Scientist: The target is DNA polymerase III subunit chi from a Syntrophobacteraceae bacterium: MTTTLLFIETRSADKRMVLCQQVERFYEKGQRVLVVTDSTLAAQHLDLMLWTFSQPSFIPHRVVAASLDTPLVEPVIVVPSPLVIHGYEVLVADSRVTLDFLQHFSTAVLFVLTDDPNQRQDSRLLWQGARDRGLALQHIPYSPGNSPRSS

The starting minibinder is: MSREEEKEEYKKLFTEFLKELIEMLEEEVGKKQLKSEEGKKYLKYVMGKAMRKLVDKKGAERGGNPEAYSIMFDAMRETMKEVFEEWLKQ

The predicted pose of the binder on its target:
Amino acid sequence: MTTTLLFIETRSADKRMVLCQQVERFYEKGQRVLVVTDSTLAAQHLDLMLWTFSQPSFIPHRVVAASLDTPLVEPVIVVPSPLVIHGYEVLVADSRVTLDFLQHFSTAVLFVLTDDPNQRQDSRLLWQGARDRGLALQHIPYSPGNSPRSS
Amino acid sequence: MSREEEKEEYKKLFTEFLKELIEMLEEEVGKKQLKSEEGKKYLKYVMGKAMRKLVDKKGAERGGNPEAYSIMFDAMRETMKEVFEEWLKQ
């Protein structure tokens, strides 16, 4: 029952492409993925990207903007704010999230922006807080030129 | 009927739907413009939105059955990839 936090280094310009690749990876493992953003506009951009990113992946997904009116059947859900939805074991965070929120998931994928000092500091504070709580942590260093994603 | 048999039936339906959609877009936009980088991005997006609506309709016909949706999503993704890749070769 312990959440594993995966901190992935990337550049700001590449983050959402790497995010889409992570969503695809977990989806292809048969896991259900929740993507959290911090706005309706961000969720709409990720909706577009999940249909169109570098390969024709066509990952089935839905944007959910408010509380649940119907059962969710899609393997991937995109939300414009932190919303816990039962049955989704993988979190992929496009935006800042709290330790309390991410602990609802078996895996939480988080991004560290190597070219954004303020975001990098936010990531360090989150890492420290997670470590203080005894959560499982993994760090994936930046790998320029060979992003581990198919296109 | 087995899961694989049901999936293949959905793939037939989805293939017909997507081929008709592509034909319509080729008529509206022009084959040359649709094959541009911008046109391909537009096509992928329209295919995604249209298929989401079709799956919602078929899921409602199946009473919202989660297993039917699972089968349809597998069929949808396989078919969209196959149809798009075949179209690119033309």
């Amino acid at each position: 029952m312990t959440t594993t936090l995966l901190f992935i280094e990337t550049r700001s310009a590449d983050k959402r492409m790497v995010l889409c690749q992570q969503v695809e990876r977990f989806y292809e493992k048969g896991q259900r993925v929740l993507v959290v953003t911090d706005s309706t506009l961000a969720a709409q951009h990720l909706d577009l990207m999940l249909w169109t990113f570098s390969q024709p992946s066509f990952i089935p997904h839905r944007v959910v903007a408010a509380s649940l009116d119907t059962p969710l059947v899609e393997p991937v859900i995109v939300v414009p704010s932190p919303l816990v939805i039962h049955g989704y074991e993988v979190l992929v965070a496009d935006s800042r999230v709290t330790l309390d929120f991410l602990q609802h998931f078996s895996t939480a994928v988080l991004f560290v922006l190597t070219d954004d000092p303020n975001q990098r500091q936010d990531s360090r504070l989150l890492w420290q807080g997670a470590r203080d709580r005894g959560l499982a942590l993994q760090h994936i260093p930046y790998s320029p030129g060979n992003s581990p994603r198919s296109s | 009927m087995s899961r694989e048999e049901e999936k293949e039936e959905y793939k037939k339906l989805f293939t017909e739907f997507l081929k008709e959609l592509i034909e319509m877009l080729e008529e509206e936009v022009g084959k040359k413009q649709l094959k541009s980088e911008e046109g391909k991005k537009y096509l992928k997006y329209v295919m995604g939105k249209a298929m989401r609506k079709l799956v919602d309709k078929k899921g409602a016909e199946r009473g919202g059955n989660p297993e039917a949706y699972s089968i349809m999503f597998d069929a949808m993704r396989e078919t969209m990839k196959e149809v798009f890749e075949e179209w690119l070769k033309q």

Colleague: All structures and outcomes here are computer predictions, not measurements.

Scientist: What does Y69W/R77Q do? Binder Tyr69 touches target Val73, while Arg77 forms salt bridges with target Glu24 and Glu28.

Colleague: The pair is predicted to destabilize the complex strongly. Trp69 still meets target Val73, but Gln77 rests against target Pro60 and loses both bridges. That loss may contribute, though neither mutation is isolated.

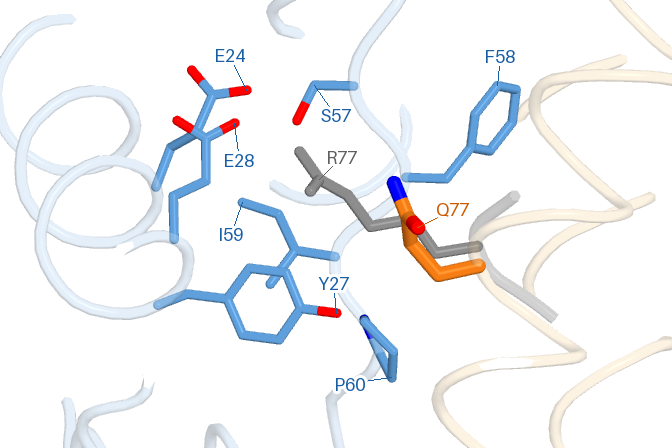
R77Q near target Glu24, Glu28 and Pro60, with the old side chain gray, the new one orange and target residues blue. The close-ups each come from a single predicted structure, whose polar contacts are dashed; the description keeps to bonds found in a majority of the models.

Scientist: And Y45H/F73L? Binder Tyr45 lies against target Leu48 and Trp51, and Phe73 against target Pro60, Val73, Glu74 and Pro75.

Colleague: A large destabilization is predicted. His45 loses target Trp51, and Leu73 loses both prolines. The smaller side chains probably bury less nonpolar surface.

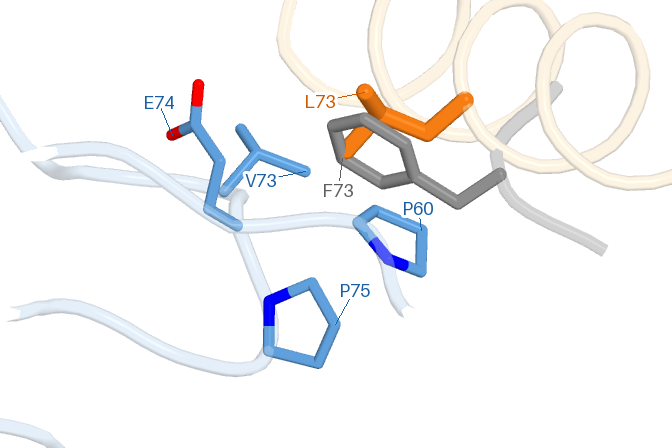
F73L beside target Pro60, Val73, Glu74 and Pro75.

Scientist: What about E27K? Binder Glu27 has no lasting contact with the target.

Colleague: It is predicted to stabilize the complex and becomes the baseline. Lys27 makes no lasting contact either, so the contacts don't explain the gain.

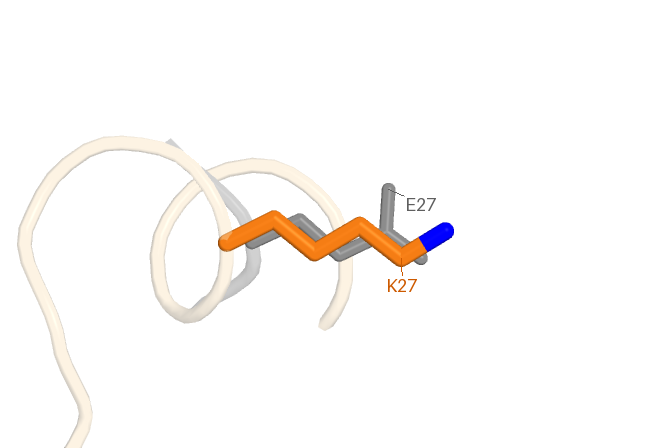
E27K, with no target residue near enough to draw.

Scientist: Next is R52Y/D56N. Binder Arg52 sits near the like charge of target Arg62. Binder Asp56 forms a salt bridge with that arginine but lies near target Glu74.

Colleague: Together they are predicted to destabilize the complex. Tyr52 touches target Arg62 and hydrogen-bonds to target Glu74, while Asn56 loses contact. Giving up the salt bridge may outweigh the relief from repulsion.

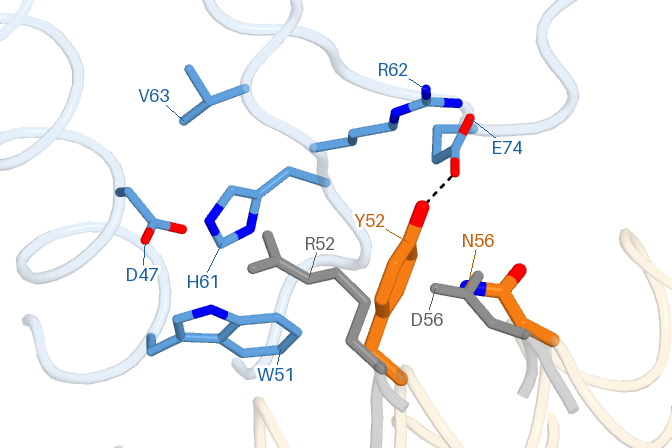
R52Y/D56N near target Arg62 and Glu74.

Scientist: How does R77D fare? Besides bridging to the two glutamates, binder Arg77 touches target Tyr27 and Phe58 and hydrogen-bonds to the backbone of target Ser57.

Colleague: The prediction is a less stable complex. Asp77 makes only a hydrogen bond to target Tyr27, which apparently cannot replace the arginine's interactions in this baseline.

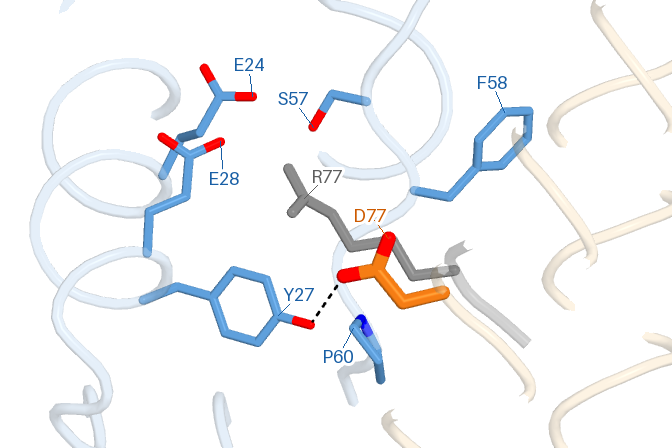
R77D near target Glu24, Tyr27 and Glu28.

Scientist: And R52L/F73G? Binder Arg52 neighbors target Arg62, and binder Phe73 covers the patch around target Pro60 and Pro75.

Colleague: This trial is predicted to destabilize the complex greatly. Leu52 touches target Glu74, while Gly73 only grazes target Val73. Removing the ring probably leaves a gap, and glycine can loosen a helix, but the leucine's share is unknown.

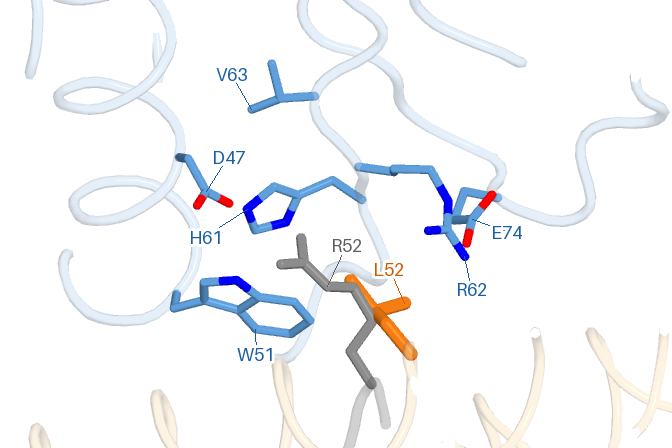
R52L near target Arg62 and Glu74.

Scientist: What happens with G48W? Binder Gly48 just brushes target Trp51.

Colleague: Severe destabilization is predicted. The variant has no reliable bound arrangement, so its contacts can't be read. Presumably the helix passes too close to the target here to fit a tryptophan.

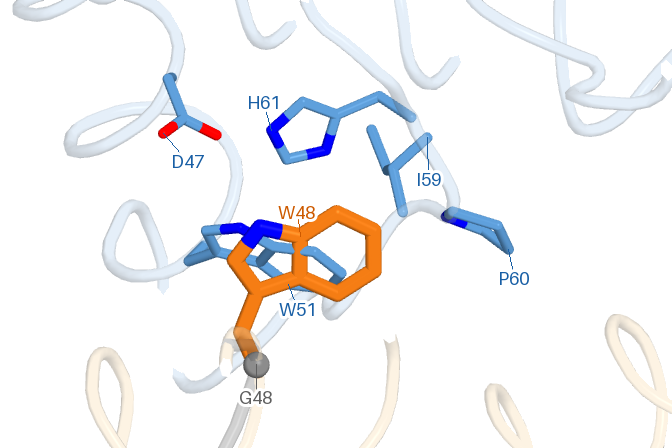
G48W laid onto the baseline's pose, near target Asp47, Trp51 and Pro60.

Scientist: Then S36T/Y45I? Binder Ser36 is in a loop with no persistent target contact, and Tyr45 meets target Leu48 and Trp51.

Colleague: These are predicted to stabilize the complex, and both enter the baseline. Thr36 stays out of contact, while Ile45 nestles against target Leu48 and Thr52. A compact hydrophobic side chain may suit that helix surface, though Thr36 could contribute indirectly.

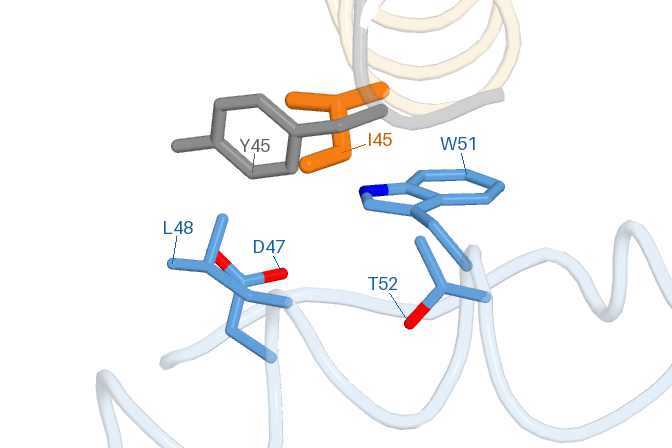
Y45I beside target Leu48, Trp51 and Thr52.

Scientist: What about R52M/R77D? Binder Arg52 now bridges to target Asp47 and hydrogen-bonds to the backbone of target His61, still next to target Arg62. Binder Arg77 retains its glutamate bridges.

Colleague: The complex is predicted to be more stable, so both carry forward. Met52 lies against target Trp51, Pro60 and Arg62, and Asp77 touches and hydrogen-bonds to target Tyr27. Methionine plausibly replaces charge repulsion with nonpolar contact. R77D alone was unfavorable earlier, which points toward Met52, but the baseline has also changed since then.

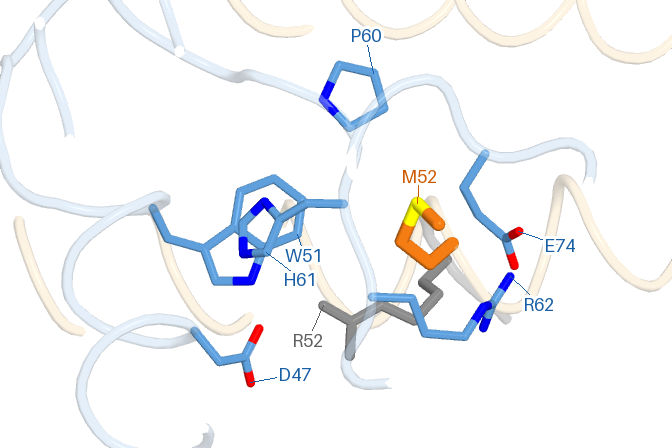
R52M among target Trp51, Pro60 and Arg62.

Scientist: And M80L? Binder Met80 rests on target Phe58.

Colleague: Predicted stability is essentially unchanged, and the baseline stays. Leu80 meets the same ring, although binder Met47 loses touch with it. Either hydrophobic side chain seems adequate.

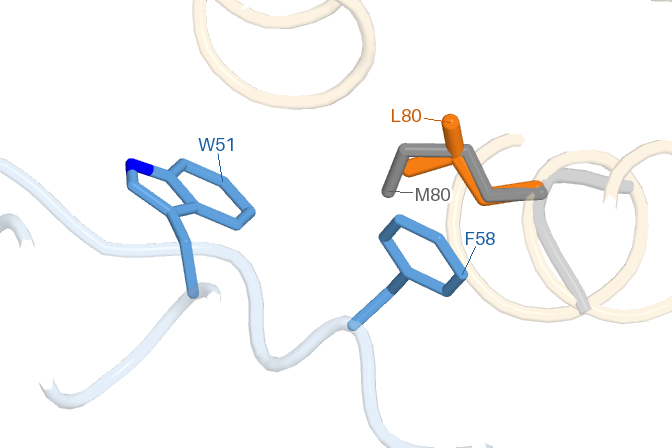
M80L near target Trp51 and Phe58.

Scientist: What of L13E/M80L? Binder Leu13 has no regular target contact, and Met80 again starts against target Phe58.

Colleague: The pair is predicted neither to stabilize nor to destabilize the complex appreciably, and isn't kept. Leu80 maintains the contact, and Glu13 stays off the interface, probably explaining why its charge matters little.

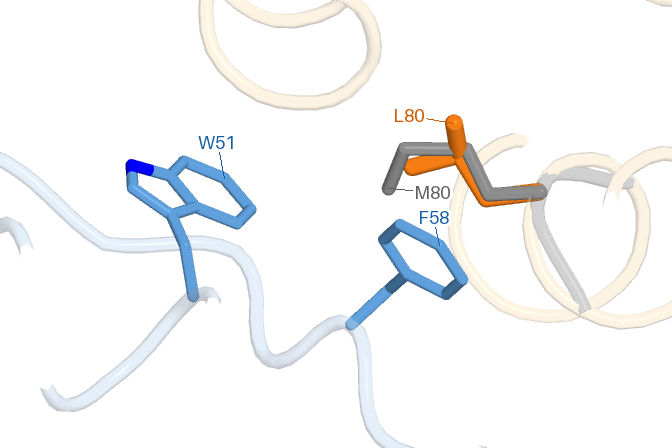
M80L from L13E/M80L, near target Trp51 and Phe58.

Scientist: How about I45Y/M52R? Binder Ile45 touches target Leu48 and Thr52, and Met52 touches target Trp51, Pro60 and Arg62.

Colleague: Restoring these starting residues is predicted to destabilize the complex sharply. Tyr45 trades target Thr52 for Trp51. Arg52 bridges to target Glu74, but loses target Pro60 and brings positive charge back beside target Arg62, whose bridge to binder Asp56 disappears. This supports the hydrophobic pair without separating their contributions.

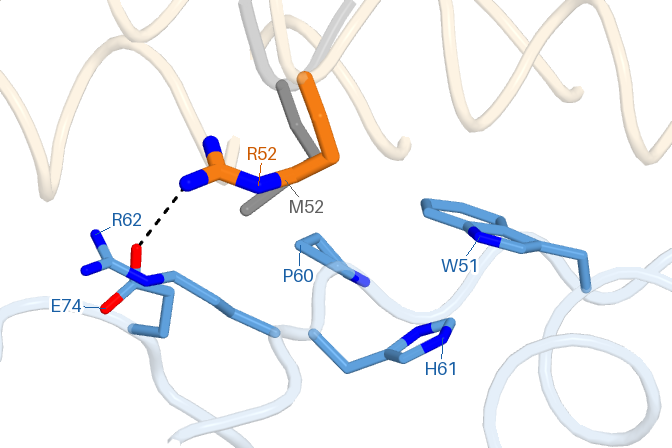
M52R near target Trp51, Arg62 and Glu74.

Scientist: And K41V/K81E? Binder Lys41 leans on target Thr52, and Lys81 on target Pro56.

Colleague: Here the complex is predicted to lose stability. Glu81 keeps its contact, but Val41 scarcely reaches target Thr52, and binder Lys44 loses hydrogen bonds to the backbone of target Trp51 and Ser57. The shorter reach or the added negative charge could be responsible.

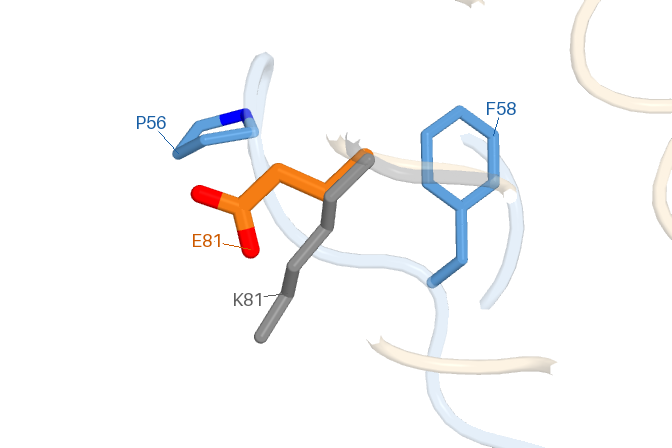
K81E near target Pro56 and Phe58.

Scientist: What does Y69E/D77S do? Binder Tyr69 contacts target Val73, and Asp77 hydrogen-bonds to target Tyr27.

Colleague: Little change in stability is predicted, so the baseline holds. Glu69 still touches target Val73. Ser77 keeps the hydrogen bond, adds another to the backbone of target Phe58 and meets target Pro60. A small polar residue seems sufficient there in this background.

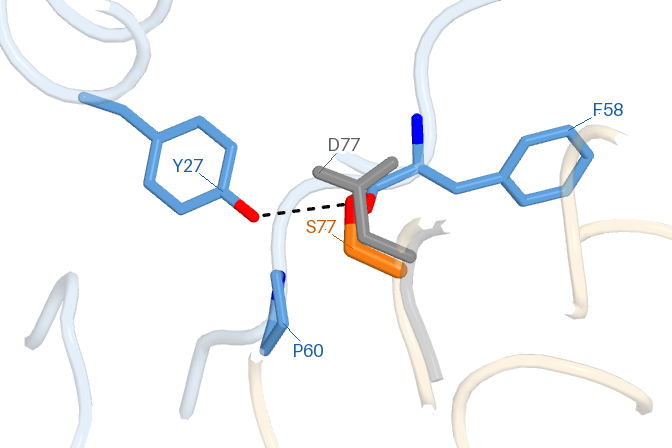
D77S near target Tyr27, Phe58 and Pro60.

Scientist: And K49L/Y69R? Binder Lys49 forms a salt bridge with target Asp47, and Tyr69 sits against target Val73.

Colleague: The complex is predicted to be about as stable as the baseline, which stays. Leu49 gives up the bridge and only skims target Trp51. Arg69 keeps target Val73 and bridges to target Glu74, but approaches target Arg62. Gains and losses may cancel.

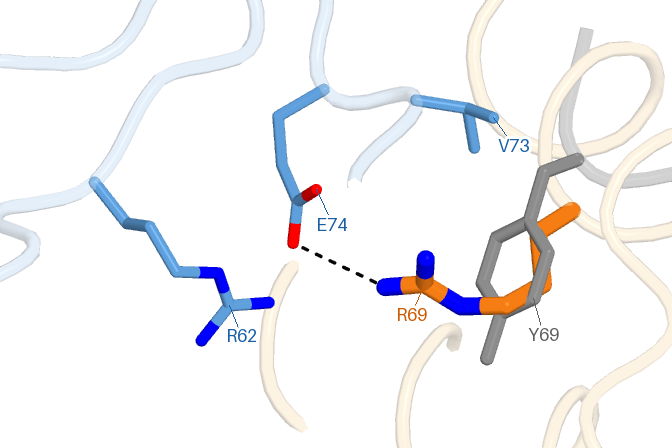
Y69R near target Arg62, Val73 and Glu74.

Scientist: Which design is best overall?

Colleague: The one carrying E27K/S36T/Y45I/R52M/R77D, predicted to form a far more stable complex than the starting design: MSREEEKEEYKKLFTEFLKELIEMLEKEVGKKQLKTEEGKKYLKIVMGKAMMKLVDKKGAERGGNPEAYSIMFDAMDETMKEVFEEWLKQ

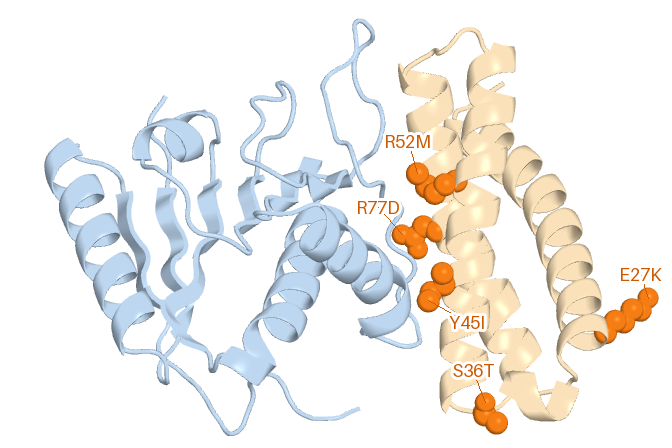
The final complex, with the target pale blue, the binder pale orange and side chains differing from the start as orange spheres.

Scientist: So what does this target want from a binder?

Colleague: The predictions favor hydrophobic coverage from two helices: binder Ile45 against target Leu48 and Thr52, Met52 and Met76 against target Trp51 and Pro60, and aromatic Phe73 over the proline patch. Target Phe58 is covered by binder Phe84 and either methionine or leucine at 80.

Around these, binder Lys44 hydrogen-bonds to the target's backbone, and Asp56 pairs with target Arg62. In the final background, binder position 77 accepts aspartate or serine facing target Tyr27, and position 69 appears tolerant of either charge.

The predictions argue against bulk at binder position 48. With less certainty, because those mutations came in pairs, they also disfavor shrinking Phe73, removing Asp56's charge, replacing Lys41 and Lys81 together, and returning to tyrosine at 45 with arginine at 52.